# Substitutions in a helical minibinder against ThiS

Target, the sulfur carrier protein ThiS: MKLTVNGEALELDAGNLADLLAKLDYEGDWLATAVNGELVHREERSTHHLKEGDRIEILSPMQGG

Starting minibinder, 89 residues: MDVEDIVREIKEKKLAKKTIKRLKSILSAMLNRIENADDEQAKTIVKIGGALAAEATEFFEEIEELLEEAKNKEEIIKVLKKLIKAIKV

Modelled complex:
Amino acid sequence: MKLTVNGEALELDAGNLADLLAKLDYEGDWLATAVNGELVHREERSTHHLKEGDRIEILSPMQGG
Amino acid sequence: MDVEDIVREIKEKKLAKKTIKRLKSILSAMLNRIENADDEQAKTIVKIGGALAAEATEFFEEIEELLEEAKNKEEIIKVLKKLIKAIKV
């Protein structure tokens, strides 16, 4: 499926948001996500199914130190 | 409330060094993402940045209100840059 992640077009298969994060190598719990402008909480990611054309925003702070 | 009032409040509350570092990291991540985003993405990034910061400190609500008053990404960028520059660990 074709997705937009942080403004960049990607083509990959992911059943849900948690699956997408794993495939993109996002690790740890310190990140926040939204799909199509709506916040998706950590506990909802594994049940939030993705569809063709979804726009995903991922915020993962860089730790300076 | 403006950036200087927020910085003063951070110093008055004597937040833990770890908490201040996490806040600065969140603001820096938001800035980096927003510089290359459109206005709609910028609004989304502010929203998810606020959610992430709420896990670290109750204080972010005042910053979020300031950022939400900005109506475009350029104003958001200006506020973030001032906050990041003013916040010291």
């Amino acid at each position: 499926m074709k997705l937009t992640v942080n403004g960049e077009a990607l083509e990959l298969d992911a059943g849900n948001l948690a699956d997408l994060l794993a495939k993109l190598d996002y690790e740890g719990d310190w990140l926040a996500t939204a799909v199509n402008g709506e916040l998706v909480h950590r506990e909802e990611r594994s049940t939030h199914h993705l569809k063709e054309g979804d726009r995903i925003e991922i915020l993962s702070p860089m730790q300076g130190g | 409330m403006d950036v200087e009032d927020i910085v003063r409040e951070i110093k008055e509350k004597k937040l833990a060094k770890k908490t201040i570092k996490r806040l600065k990291s969140i603001l820096s991540a938001m800035l980096n993402r927003i510089e290359n985003a459109d206005d709609e993405q910028a609004k989304t990034i502010v929203k998810i940045g606020g959610a992430l910061a709420a896990e670290a400190t109750e204080f972010f609500e005042e910053i979020e209100e300031l950022l939400e008053e900005a109506k475009n990404k350029e104003e958001i960028i200006k506020v973030l840059k001032k906050l990041i520059k003013a916040i010291k660990v």

The site lay across the target's strands, around A32, T33, A34, E57 and L59, and extended into loops carrying W30, L39 and P61. Binder helix 2 ran past target W30, L59 and P61, while helix 3 covered the strands. All structures and binding effects described here were predicted by computation, and none was measured.

Each mutant was made from, and compared with, the best design so far, called the template. Substitutions always refer to the binder.

## K11R+A51E

K11, in helix 1, had no lasting contact with the target, while A51, in helix 3, rested against target L39. The modelled interface improved, and this mutant became the template.

E51 kept the contact with L39 and added a hydrogen bond to target H41, whereas R11 stayed off the interface. Elsewhere, binder N32, T44 and L52 gained interactions with target G64, G37 and W30, respectively, and the losses included a salt bridge from binder E55 to target R42. The bond to H41 was a plausible source of the gain, although neither substitution was tested alone.

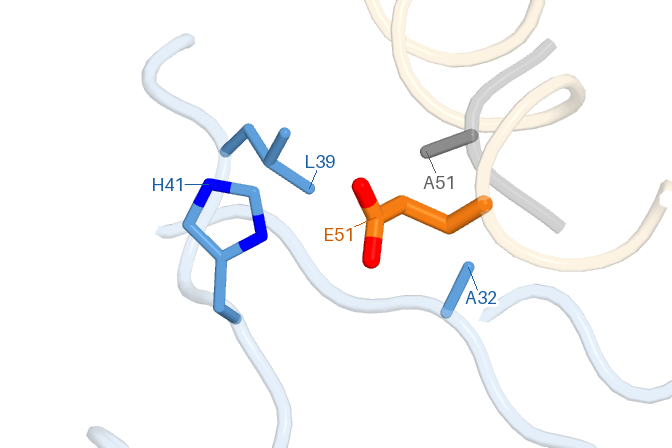
A51E beside target A32, L39 and H41, with the old side chain in gray, the new one in orange and target residues in blue. Only one of the repeated predictions is pictured each time, with dashes for its possible hydrogen bonds; the description keeps to bonds found in a majority of the models.

## Q41E+G49N

Both positions lay in helix 3, where Q41 hydrogen-bonded to target E57 and G49 grazed target L59. The pair was predicted to diminish binding sharply.

E41 put a negative charge next to that of E57, and N49 made no more contact than glycine had. Binder N32 and K47 also lost their hydrogen bonds to the target backbone. Charge repulsion was a likely cause, though asparagine may also have fitted poorly in the space left by glycine.

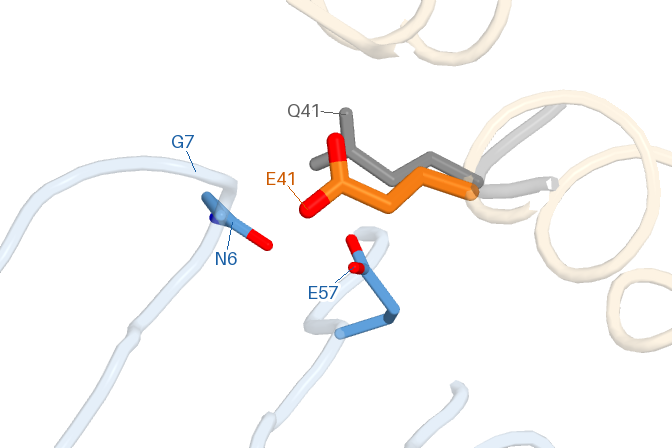
Q41E with target N6, G7 and E57.

## M1P+D5G

Neither M1, at the amino terminus, nor D5, in helix 1, touched the target consistently. Replacing them was predicted to stabilize the complex, and both substitutions were carried forward alongside K11R+A51E.

P1 and G5 also stayed clear of the target, and the hydrogen bond from binder N32 to target G64 disappeared. The contacts did not explain the gain.

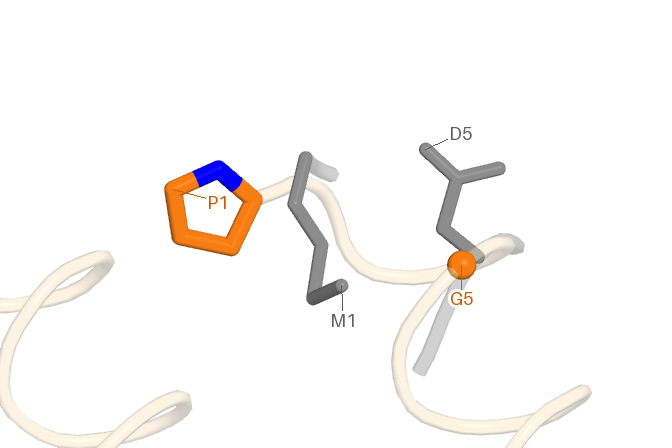
M1P+D5G, with no target residue near enough to be drawn.

## N36K+I48M

N36, in helix 2, had no regular target partner. I48, in helix 3, sat in the middle of the site against target A32, T33, A34, L39 and L59. The modelled interface deteriorated.

M48 kept those neighbors and also reached target E57 and I58, but binder Q41 and T44 no longer packed against E57. K36 found no partner. The longer methionine may have disturbed nearby packing, although its effect could not be separated from that of N36K.

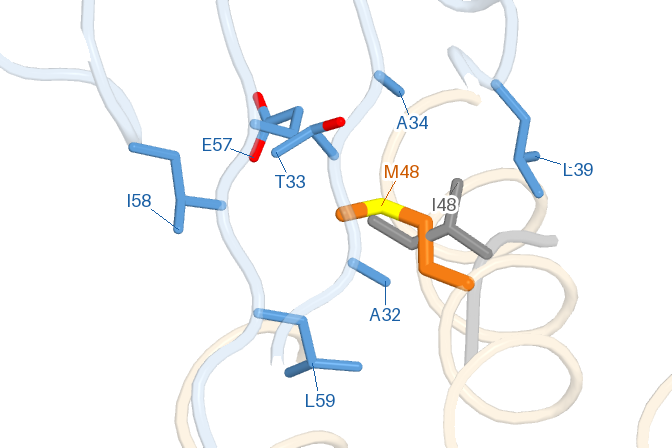
I48M among target A32, T33, A34, L39, E57, I58 and L59.

## Q41R+I48M

The same replacement of the central I48 was paired with arginine in place of Q41, the hydrogen-bond partner of target E57. Predicted binding was essentially unchanged, and the template was kept.

R41 formed a salt bridge with E57 and a hydrogen bond to the backbone of target N6. M48 again spread toward target E57 and I58, and binder T44 lost its contact with E57. Either the arginine offset a cost of methionine, or both substitutions were close to neutral.

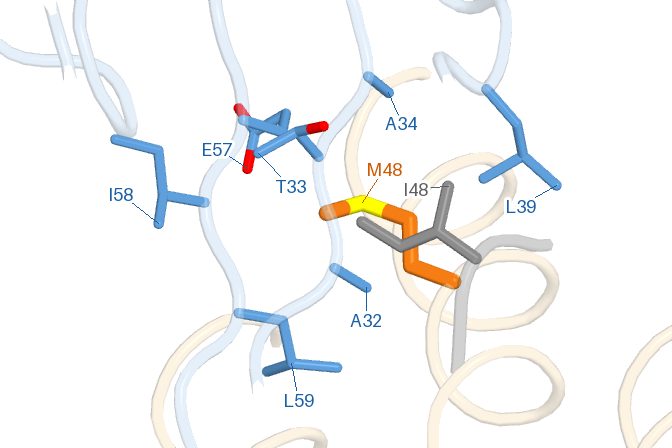
I48M in this mutant, with target A32, T33, A34, L39, E57, I58 and L59.

## R33L+I48M

In the template, R33 of helix 2 leaned on target N6, and I48 covered the patch around target A34. These substitutions were predicted to destabilize the complex.

The binder adopted a different pose. L33 lay against target W30, L31, A32, L59 and P61, while M48 moved to target L59, S60 and P61. The other I48M mutants had not shifted in this way, which suggested that the new leucine drew helix 2 toward a more hydrophobic surface.

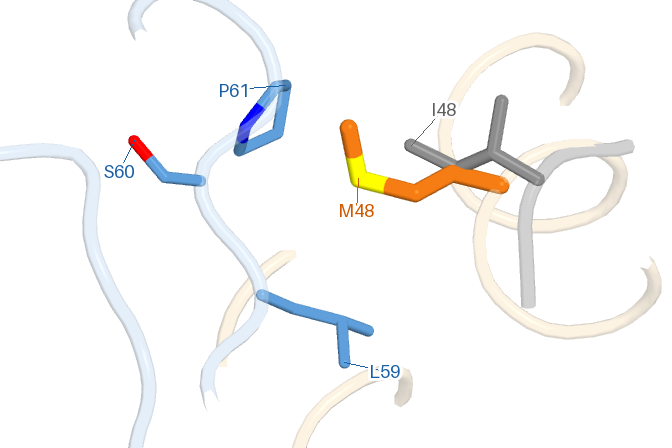
I48M with target L59, S60 and P61, the old binder superimposed on the new pose.

## G49F+E51F

Phenylalanines replaced G49, which only brushed target L59, and E51, which touched target A32 and L39 and hydrogen-bonded to H41. The modelled interface deteriorated severely.

No reliable pose emerged, so new contacts could not be assigned. A ring at position 49 may have lacked room, and one at position 51 could not have kept the hydrogen bond.

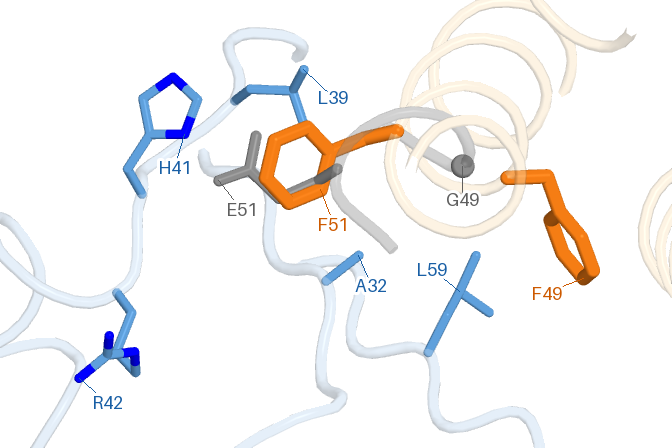
G49F+E51F with target A32, L39, H41, R42 and L59.

## R33Q+I48L

R33, next to target N6, became glutamine, and I48, over the target strands, became its isomer leucine. This combination was predicted to diminish binding.

Q33 hydrogen-bonded to target N6 and the backbone of I58, and L48 added target E57 and I58 to the isoleucine's contacts. These additions did not account for the decline. Possibly the β-branched shape of isoleucine suited the patch better, or the arginine's charge had been useful.

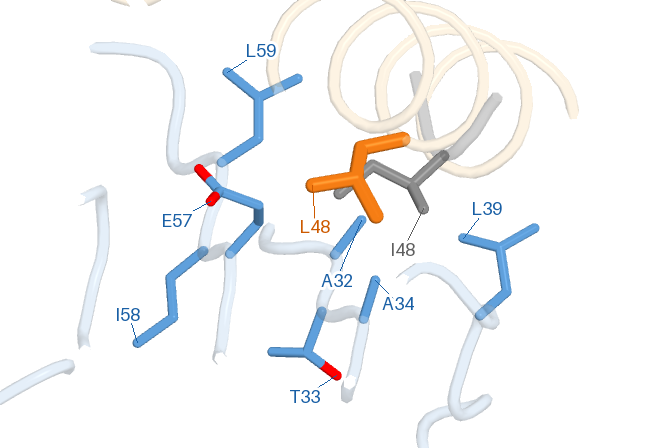
I48L surrounded by target A32, T33, A34, L39, E57, I58 and L59.

## I48L+V79Y

Leucine again replaced I48 on the patch around target A34, this time with a change at V79, a helix 5 residue outside the interface. The complex was predicted to be less stable.

L48 retained the old contacts and reached target E57, while binder T44 lost touch with target G37. Y79 did not engage the target. A second decline with leucine pointed toward a shape preference at position 48, though neither mutant isolated it.

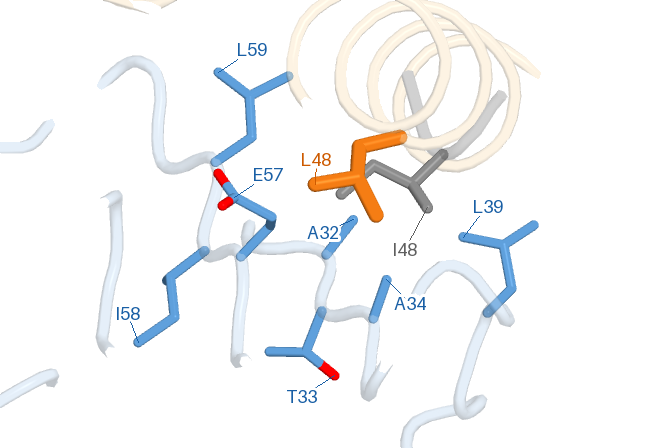
I48L with target A32, T33, A34, L39, E57, I58 and L59.

## K47R+I48E

K47, in helix 3, made glancing contact with target G37 and E38, and its neighbor I48 lay on the largely nonpolar center of the site. Predicted binding fell steeply.

The binder could not be placed with confidence. Lysine to arginine preserved the charge, so the likelier problem was burying a carboxylate among the target's alanines and leucines, close to its acidic E57.

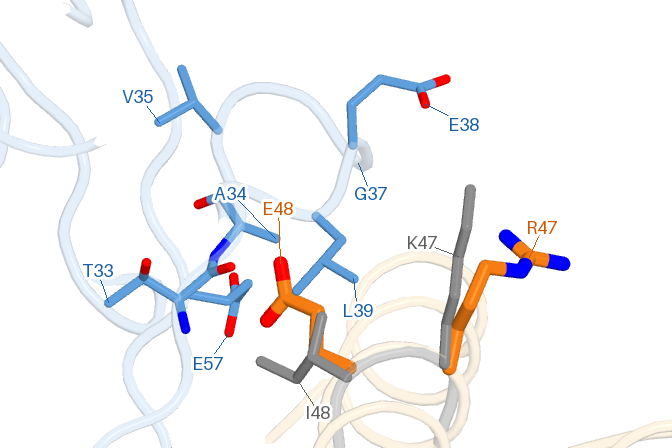
K47R+I48E laid onto the template's pose, with target T33, A34, V35, G37, E38, L39 and E57.

## A29Q+I48W

A29, in helix 2, touched target P61, and I48 spanned the surface between target L39 and L59. Enlarging both was predicted to destabilize the complex greatly.

The prediction gave no dependable binding arrangement. Tryptophan was probably too bulky to let helix 3 settle on the strands, and glutamine may have added crowding near P61.

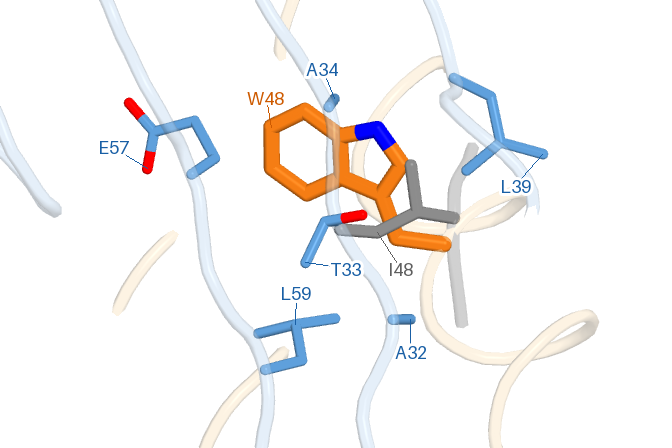
I48W with target A32, T33, A34, L39, E57 and L59.

## Q41R+N72S

Q41 hydrogen-bonded to target E57, whereas N72 lay in a binder loop with no persistent target contact. The modelled interface was about as good as before, and neither substitution was adopted.

R41 formed a salt bridge with E57, bonded to the backbone of target N6 and touched G7. Binder R33 also engaged target N6 and E57, but binder M30 lost its packing against target L59. The extra polar contacts brought no net gain, perhaps because they competed with water.

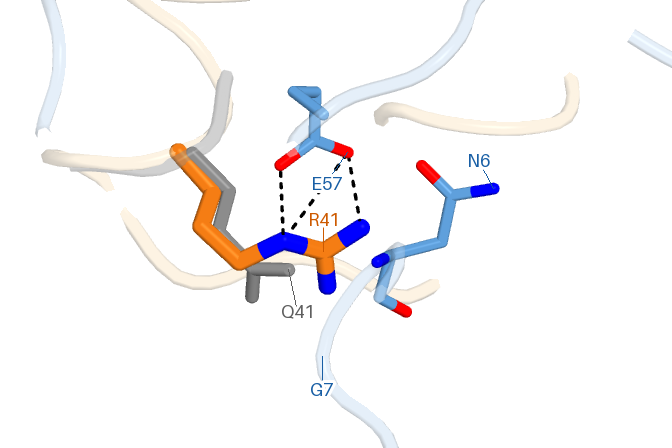
Q41R beside target N6, G7 and E57.

## Q41Y+I48F

Aromatic residues replaced Q41, the partner of target E57, and I48, which rested on target A32 through A34, L39 and L59. A large loss of binding was predicted.

Y41 lay against target R55 and E57 without the former hydrogen bond, and F48 covered the central patch and E57. Despite some gains elsewhere, binder M30 and T44 lost contact with target L59 and E57, respectively. The phenyl ring may have propped the helices away from their usual seat.

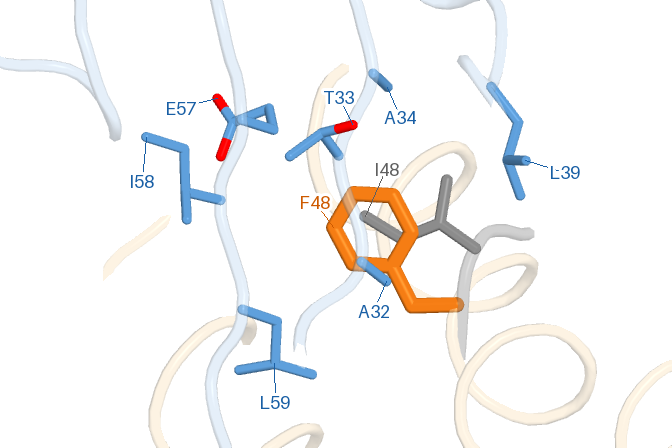
I48F among target A32, T33, A34, L39, E57, I58 and L59.

## S25Y+I48Y

Tyrosine was introduced at S25, which met target W30 from helix 2, and at I48, over the target strands. The modelled interface deteriorated markedly.

The pose was too uncertain for contacts to be read. The result matched those of the other aromatic residues at position 48, although a clash between binder Y25 and target W30 could also have contributed.

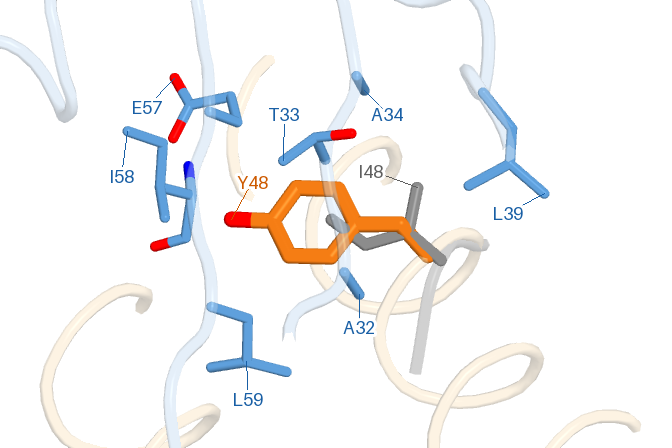
I48Y with target A32, T33, A34, L39, E57, I58 and L59.

## R22I+I45K

R22, in helix 2, lay against target W30, and I45, in helix 3, only just reached target E57 and L59. The substitutions were predicted to destabilize the complex strongly.

No well-defined pose was found. Lysine might have paired with E57, but it would also have brought a charge close to the hydrophobic L59. The shorter isoleucine at position 22 may have left W30 less well covered.

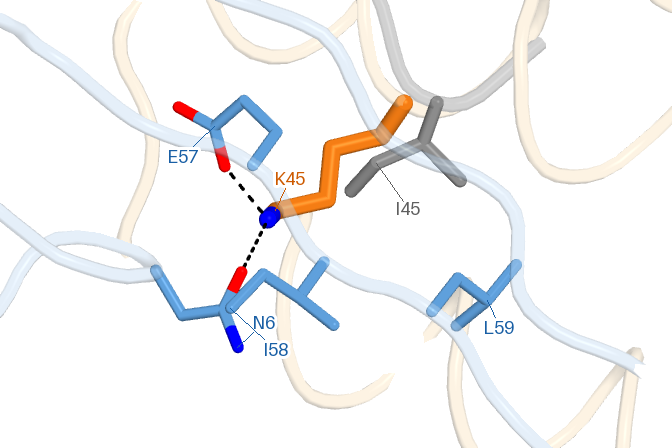
I45K with target N6, E57, I58 and L59.

## Q41R+I45Y

Q41, hydrogen-bonded to target E57, was changed together with I45, which skimmed target E57 and L59 one helical turn away. The pair was predicted to boost binding, and the mutant became the template.

Y45 packed against E57 and L59 and hydrogen-bonded to target N6. R41 touched target G7 and E57, here without a salt bridge. In helix 2, A29 reached target G65, and N32 and R33 gained hydrogen bonds to the target's G64 backbone and Y26, respectively. Binder T44 lost contact with target G37. Since Q41R had given no net gain in its earlier pairings, tyrosine plausibly helped by filling unused space, though it was never tested without R41.

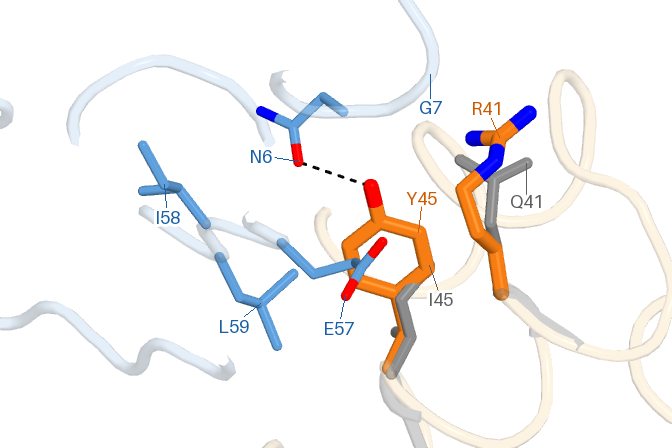
Q41R+I45Y with target N6, G7, E57, I58 and L59.

## The resulting design

The best design carried M1P+D5G+K11R+Q41R+I45Y+A51E. Its modelled interface was confidently predicted and much better than that of the starting design.

Final sequence: PDVEGIVREIREKKLAKKTIKRLKSILSAMLNRIENADDERAKTYVKIGGELAAEATEFFEEIEELLEEAKNKEEIIKVLKKLIKAIKV

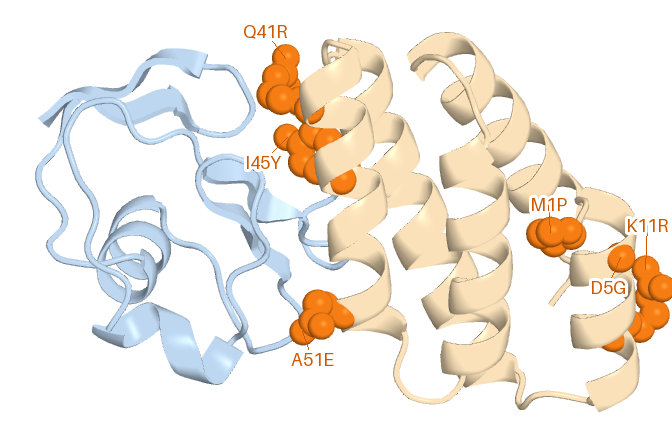
The final complex, with the target in pale blue, the binder in pale orange and side chains that differ from the start as orange spheres.

## What the predictions favored against ThiS

The predictions favored a compact hydrophobic center. Binder I48 lay on target A32, T33, A34, L39 and L59, supported by binder A29, M30 and L52 around target L59 and P61. Binder R22, S25 and I26 covered target W30. No mutant that replaced I48 improved on its template, even when the new residue touched more of the target.

Around this center, the favored designs had side chains that combined packing with polar groups: glutamate at 51 for target H41, tyrosine at 45 for target N6, E57 and L59, glutamine or arginine at 41 beside target E57, and arginine at 33 near target N6 and Y26.

Because substitutions came in pairs, the features to avoid were inferred. The predictions went most strongly against designs with an aromatic or acidic residue at 48, an acid facing target E57, or a larger residue in place of G49, and against lysine at 45 combined with the loss of R22.